Q: Which proteins are involved?

A: The target is an SCP domain-containing protein from Streptomyces: MLLAFLSCAPPARAGRPASSSPAGGDAVVAGLNQLRAGAGCAAVRLRASLRRAAQGHSSDMAAHRHLTHTGTDGSAPQDRMRTAGYRPVATGEVIEVGPAGADAAVAEWMAGPPHRAILLTCRYTDAGVGRTDSPDGAWWTLDLASRGCRPPSAGNCRTEKRRCACGAGGRRDG

The binder is a nanobody, numbered sequentially along its chain, which starts as: DVQLQESGGGLVQAGGSLRLSCAASGSISSFYTVGWWRQAPGKEREFVARISKYGMIELADSVKGRFTISIDSAENTLALQMNRLKPEDTAVYYCFALEGRLYWGQGTQVTVSS

This is the structural model for those sequences.
Amino acid sequence: MLLAFLSCAPPARAGRPASSSPAGGDAVVAGLNQLRAGAGCAAVRLRASLRRAAQGHSSDMAAHRHLTHTGTDGSAPQDRMRTAGYRPVATGEVIEVGPAGADAAVAEWMAGPPHRAILLTCRYTDAGVGRTDSPDGAWWTLDLASRGCRPPSAGNCRTEKRRCACGAGGRRDG
Amino acid sequence: DVQLQESGGGLVQAGGSLRLSCAASGSISSFYTVGWWRQAPGKEREFVARISKYGMIELADSVKGRFTISIDSAENTLALQMNRLKPEDTAVYYCFALEGRLYWGQGTQVTVSS
């Protein structure tokens, strides 16, 4: 009697990418957004471009065993964000090595006043998380940013009903 | 350059206690994070405990309730108090410090006999 055939799980979670650690990134942003709500800030959204920037930096730090905001190519956080296709008008970055999980990483950043100030800056609207495991522990990067509204063409702004930066009729600025 | 030196390892029976110490060449309370990792024979190095300069403490689930980490600023040492030791705690214990770079001690052997 071979009844074990019915226990086949569906394919592994189809959304798991091989290169990044989305489980860690989702949990970081979930924990961060609870803290931001308590501080009166809007939630941030995960962005694929910011995840690429943060993941690249985590891997860079892990490979060179140096916890620093400056990439080995001389890049600052905003440079990496731009290279990944995100055009920020405001940026913040927090980094850490050691924490085994997302809750521990967020708790570490919240315990430090400079890091806490970054996490609780209400202006940020988007986030990306990187994690690279190494014998030294997990290397974490959390990138936070916001971008300006990109106006439509002048014709679209003046002749179309849709708005971006042409007028603040909605709650976009509020 | 930071130098770290562990002490306090040894042989102890299961259920016993040990206190590890780590001395640092710089002010240990000024490092961003200090803590302990361990490596059992044939296994990957694993996290044990850490304490940040802001007072945040993290312990591995396997040691919660049994191990305590602390900084003695007067002695300039990091301590790991290990209670209710189990054979599974047998490992070389490494002190680490993070300040821009990661620094590691040479390790001290802890052996817990059943």

Q: Which part of the target matters here?

A: The site spans strand residues E96, V97, G98 and W139, a helical stretch from A104 to H115, and loop residues including R65 to L67, P99 and P135 to G137. All structures and outcomes here come from computation, not measurement. Each variant is compared with the baseline, the best design so far.

Q: What does Y32→L + Y54→F do in the binder's CDR1 and CDR2?

A: The starting design has no reliable pose, so neither tyrosine has known contacts. The variant ranks lower. Its pose is also uncertain, leaving no structural explanation.

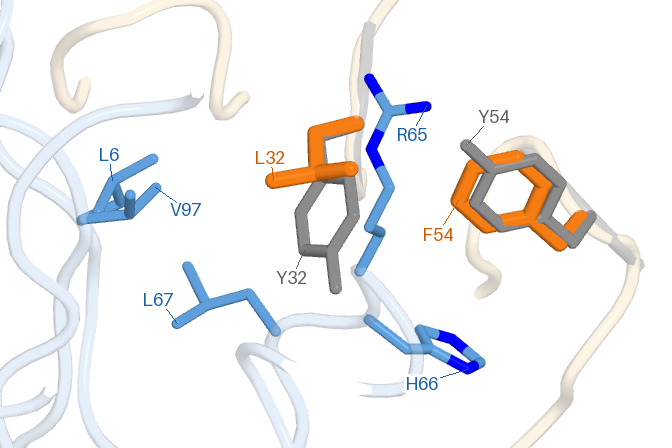
Y32→L + Y54→F near target R65, H66, L67 and V97, with old side chains gray, new ones orange and target residues blue. In every panel, a dashed line is a polar contact in that particular model; the text goes by what most predictions agree on, which may be fewer bonds.

Q: And L98→H + R101→G in CDR3?

A: Again, the old contacts are unknown. Computed binding goes down, and there is still no dependable pose to show why.

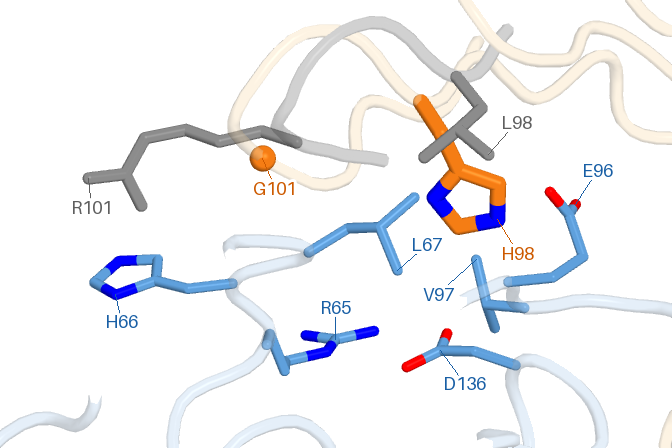
L98→H + R101→G near target R65, H66, L67 and V97.

Q: What about E58→Q in CDR2 + L98→I + R101→Y?

A: From that same uncertain start, predicted affinity increases greatly, making this the baseline. Q58 rests on target A104 and hydrogen-bonds to its backbone and to E108. I98 meets target L67 and V97, and Y101 lies against H66. Removing a negative charge near E108 may help, but the three replacements share the credit.

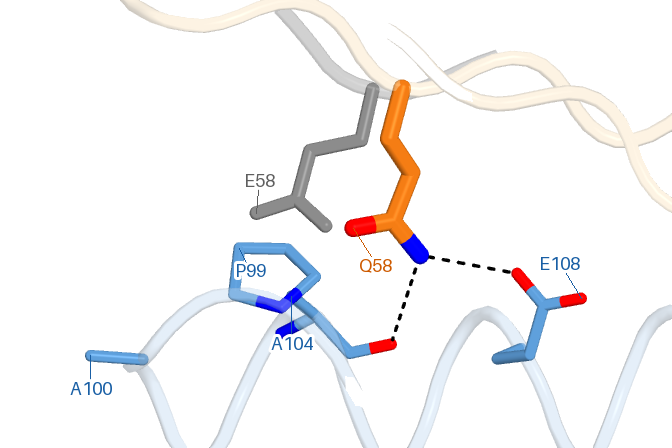
E58→Q near target P99, A104 and E108.

Q: Binder L102 in CDR3 touches target D136 and W139. What does L102→V do?

A: It ranks higher and is carried forward. V102 keeps both contacts and adds a backbone-to-backbone hydrogen bond with target R65. The shorter side chain may let the loop settle closer.

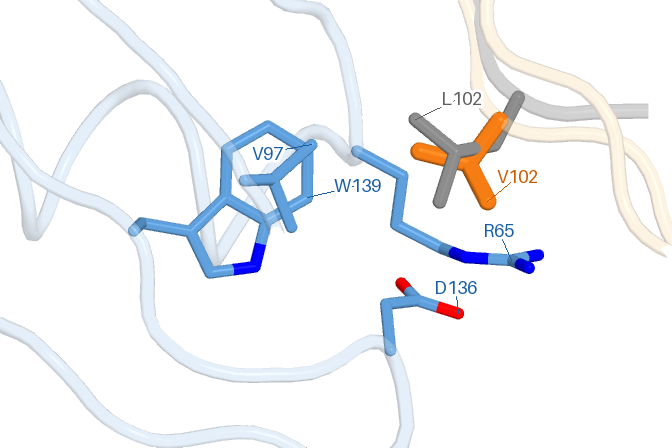
L102→V near target R65, D136 and W139.

Q: How does Y54→D + Y101→R + V102→I fare?

A: Y54 covers target A111 through P114, Y101 touches H66, and V102 contacts R65, D136 and W139. The variant is predicted to bind much more weakly and has no reliable pose. Trading two rings for charges plausibly costs packing, though the effects cannot be separated.

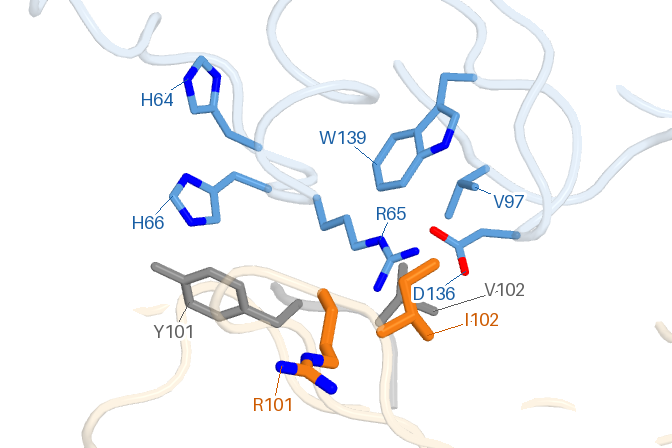
V102→I and Y101→R near target R65, H66, D136 and W139.

Q: And Y32→V + Y101→K + V102→I?

A: Besides those CDR3 contacts, this involves Y32, which touches target L67, E96 and H115 and hydrogen-bonds to E96. Computed binding goes down sharply. V32 has no stable partner, and K101 only grazes target R65 and H66. I102 adds V97 but lacks the R65 bond. The lost aromatic contacts are a likely cause.

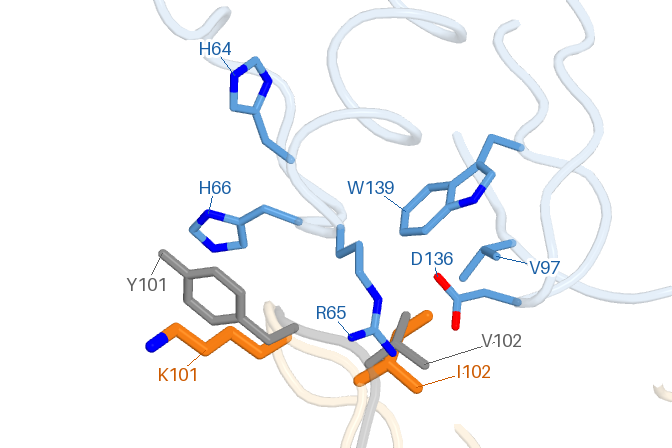
V102→I and Y101→K near target R65, H66, D136 and W139.

Q: Binder S52 in CDR2 just brushes target E108. What happens with S52→T?

A: It underperforms in silico. T52 also hardly reaches E108, but its neighbors change. Y32 swaps its hydrogen bond from target E96 to H115 and leaves L67, while Y54 leaves A111. The extra methyl group may nudge them aside.

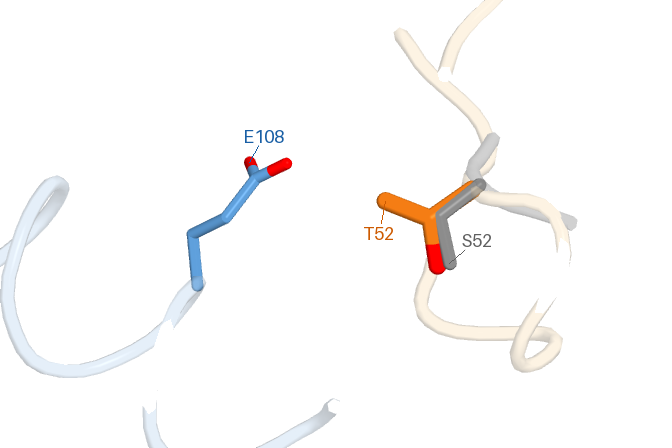
S52→T beside target E108.

Q: What about G100→K + Y101→S + V102→F, all in CDR3?

A: G100 has a backbone hydrogen bond with target L67, Y101 touches H66, and V102 meets R65, D136 and W139. The variant ranks far lower. K100 keeps its bond and S101 hydrogen-bonds to H66, but F102 lacks the R65 bond. The pose moves, separating binder W37, F47 and Y54 from target G137, P99 and P114, respectively. Added bulk or the missing ring could be responsible.

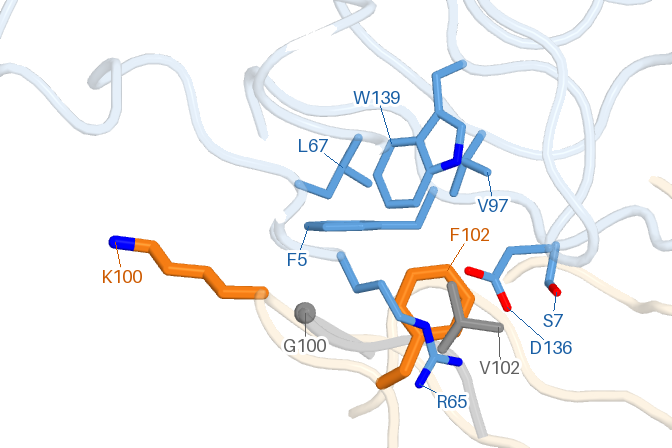
V102→F and G100→K near target R65, L67, D136 and W139.

Q: And Y54→R + I98→Y?

A: Y54 lies over target A111 to P114, and I98 against L67 and V97. Predicted affinity decreases steeply, and no trustworthy pose remains. Arginine may suit its nonpolar patch poorly, or tyrosine may crowd position 98.

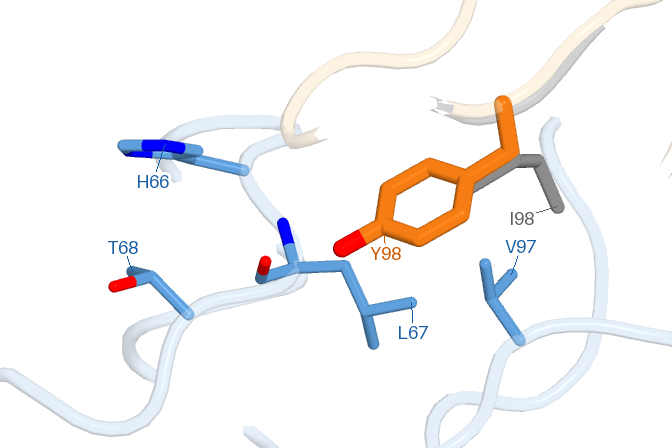
I98→Y near target H66, L67 and V97.

Q: What does S52→K do to that faint contact with target E108?

A: The variant is predicted to bind far more weakly. K52 forms salt bridges with target E96 and E108, but binder R50 loses its own bridge to E96. F47 and Y54 also leave target P99 and A111. Lysine seems to compete with an existing interaction, so new salt bridges need not be a net gain.

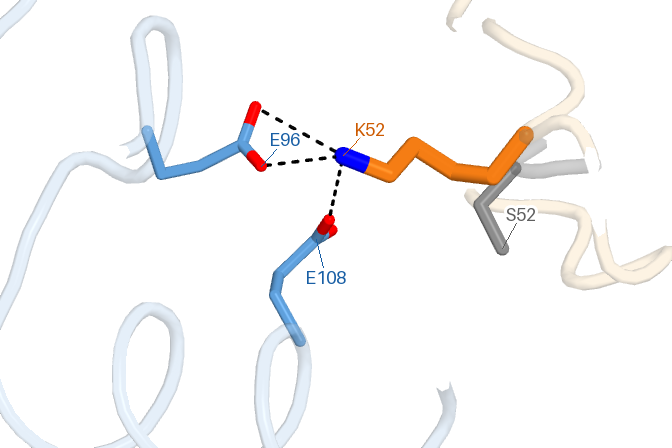
S52→K near target E96 and E108.

Q: Y101 rests on target H66. What about Y101→L alone?

A: It ranks much lower. Leucine still touches H66, but the bond from V102 to target R65 disappears, as does F47's contact with P99. A flat ring probably seats the loop against histidine better than a branched chain does.

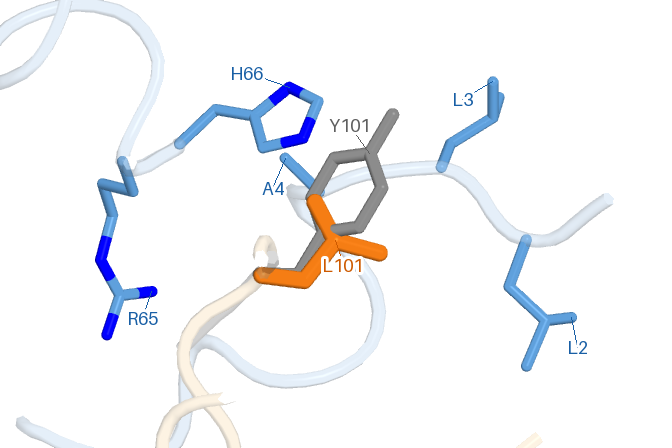
Y101→L near target R65 and H66.

Q: How about R50→D + M56→F in CDR2 + Y101→R?

A: R50 pairs with target E96, hydrogen-bonds to the V97 backbone and touches P99. M56 lies on target A107 and A111, and Y101 on H66. Computed binding goes down heavily, with no reliable pose. Aspartate could repel E96, although the other replacements may contribute.

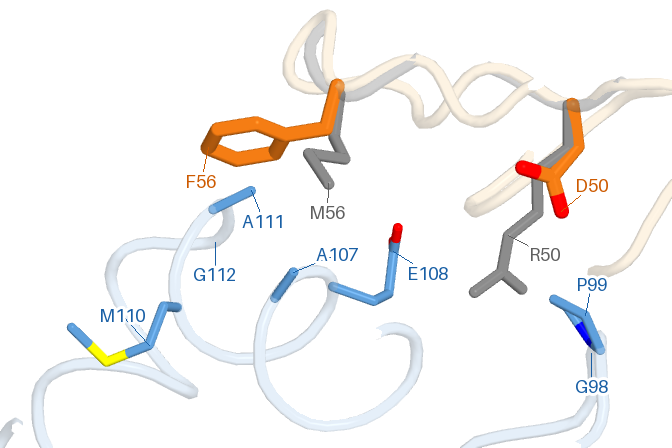
R50→D and M56→F near target P99, A107, E108 and A111.

Q: And M56→L + I98→L?

A: M56 touches the two target alanines, and I98 touches L67 and V97. This variant outperforms in silico and becomes the baseline, restoring the original L98. Both leucines keep the same partners. Y32 now touches target E108 and hydrogen-bonds to H115, giving up L67 and its E96 bond. Binder T33 gains a hydrogen bond to E108, and Y54 leaves P114. The fit may be subtly better, but S52→T shows the same Y32 bond swap, so that alone cannot explain it.

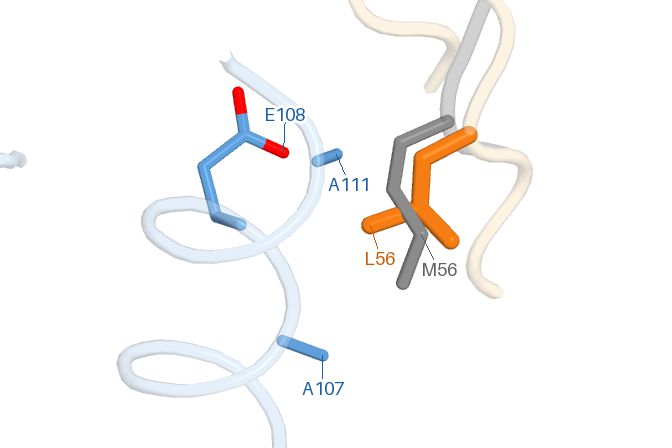
M56→L near target A107, E108 and A111.

Q: What does Y54→N + Y101→S do?

A: Y54 now covers target A111, G112 and P113, while Y101 remains on H66. Predicted affinity decreases sharply. N54 reaches only A111. S101 and G100 gain hydrogen bonds to H66, which apparently cannot make up for losing two rings.

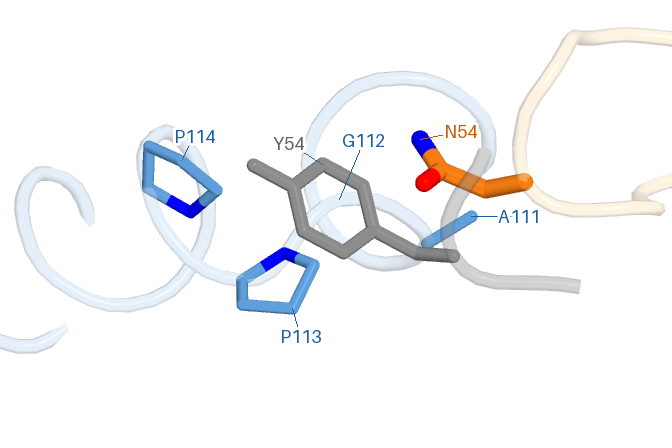
Y54→N near target A111, G112, P113 and P114.

Q: And Y54→N alone, on that same patch?

A: It too ranks far lower. Again only target A111 stays in reach, and Y32 and T33 lose their hydrogen bonds to H115 and E108. Asparagine seems too small and polar to cover this surface.

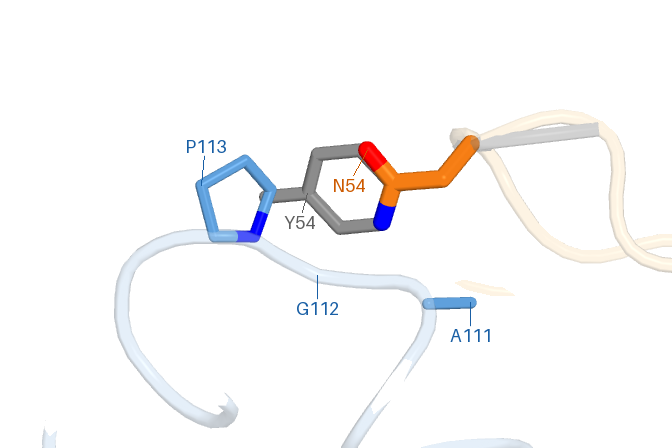
Y54→N near target A111, G112 and P113.

Q: What about Y54→R, a longer side chain for target A111 to P113?

A: The variant underperforms badly in silico, and its pose becomes uncertain. Length is apparently insufficient: alanine, glycine and proline offer a ring somewhere to lie, but give arginine no opposite charge.

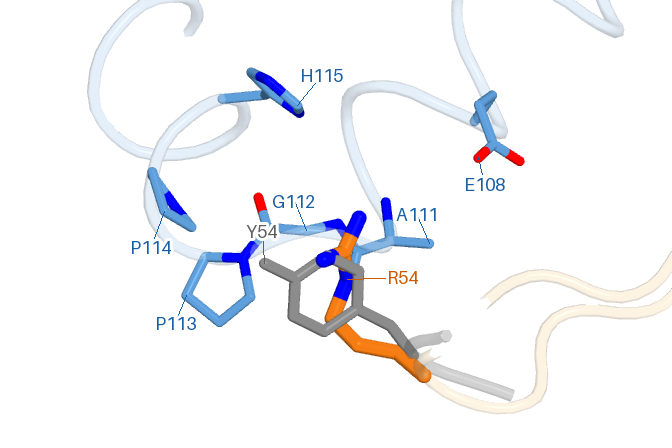
Y54→R near target A111, G112, P113 and P114.

Q: How does Y32→N + L98→I + V102→T fare?

A: Y32 contacts target E108 and H115, L98 meets L67 and V97, and V102 touches R65, D136 and W139. Computed binding goes down a long way, with no dependable pose. I98 is tolerated in earlier baselines, so the polar replacements at 32 and 102 are likelier causes, though neither is isolated.

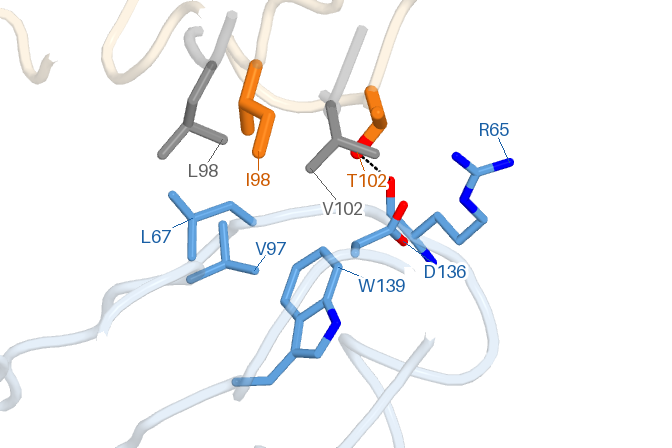
V102→T and L98→I near target L67, V97, D136 and W139.

Q: Which design is best overall?

A: The one carrying M56→L + E58→Q + R101→Y + L102→V. It ranks far higher than the start and has a confidently predicted interface: DVQLQESGGGLVQAGGSLRLSCAASGSISSFYTVGWWRQAPGKEREFVARISKYGLIQLADSVKGRFTISIDSAENTLALQMNRLKPEDTAVYYCFALEGYVYWGQGTQVTVSS

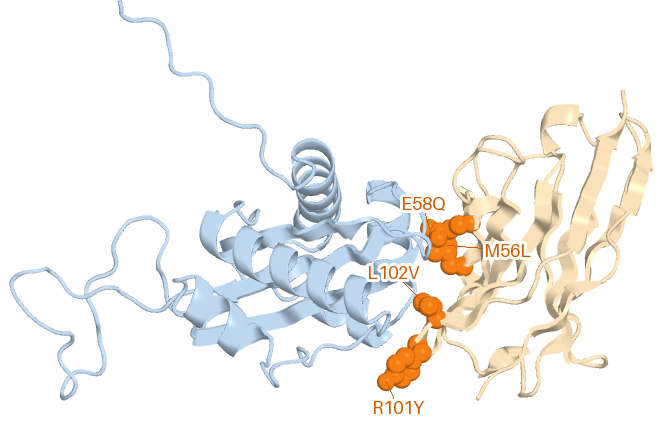
The final complex, target pale blue and binder pale orange, with side chains that differ from the start as orange spheres.

Q: What does this target want from a binder?

A: The predictions favor tyrosine at binder position 54, over target A111 to P113, and at 101, against H66. They also favor small side chains where fit appears delicate: serine at 52, and valine at 102 beside target D136 and W139. Single replacements support all four.

With less direct evidence, they favor leucines at 56 and 98 on the target's nonpolar patches, and neutral Q58 at target A104. The modelled polar contacts pair binder R50 with E96, Y32 with H115, T33 with E108 and the G100 backbone with L67. Framework residues W37, F47 and W104, never varied, add contacts around target G98, P99, D136 and G137.

The predictions argue against enlarging position 52, competing with R50 for target E96, and trading the interface tyrosines for small, aliphatic or charged residues, even when new hydrogen bonds appear.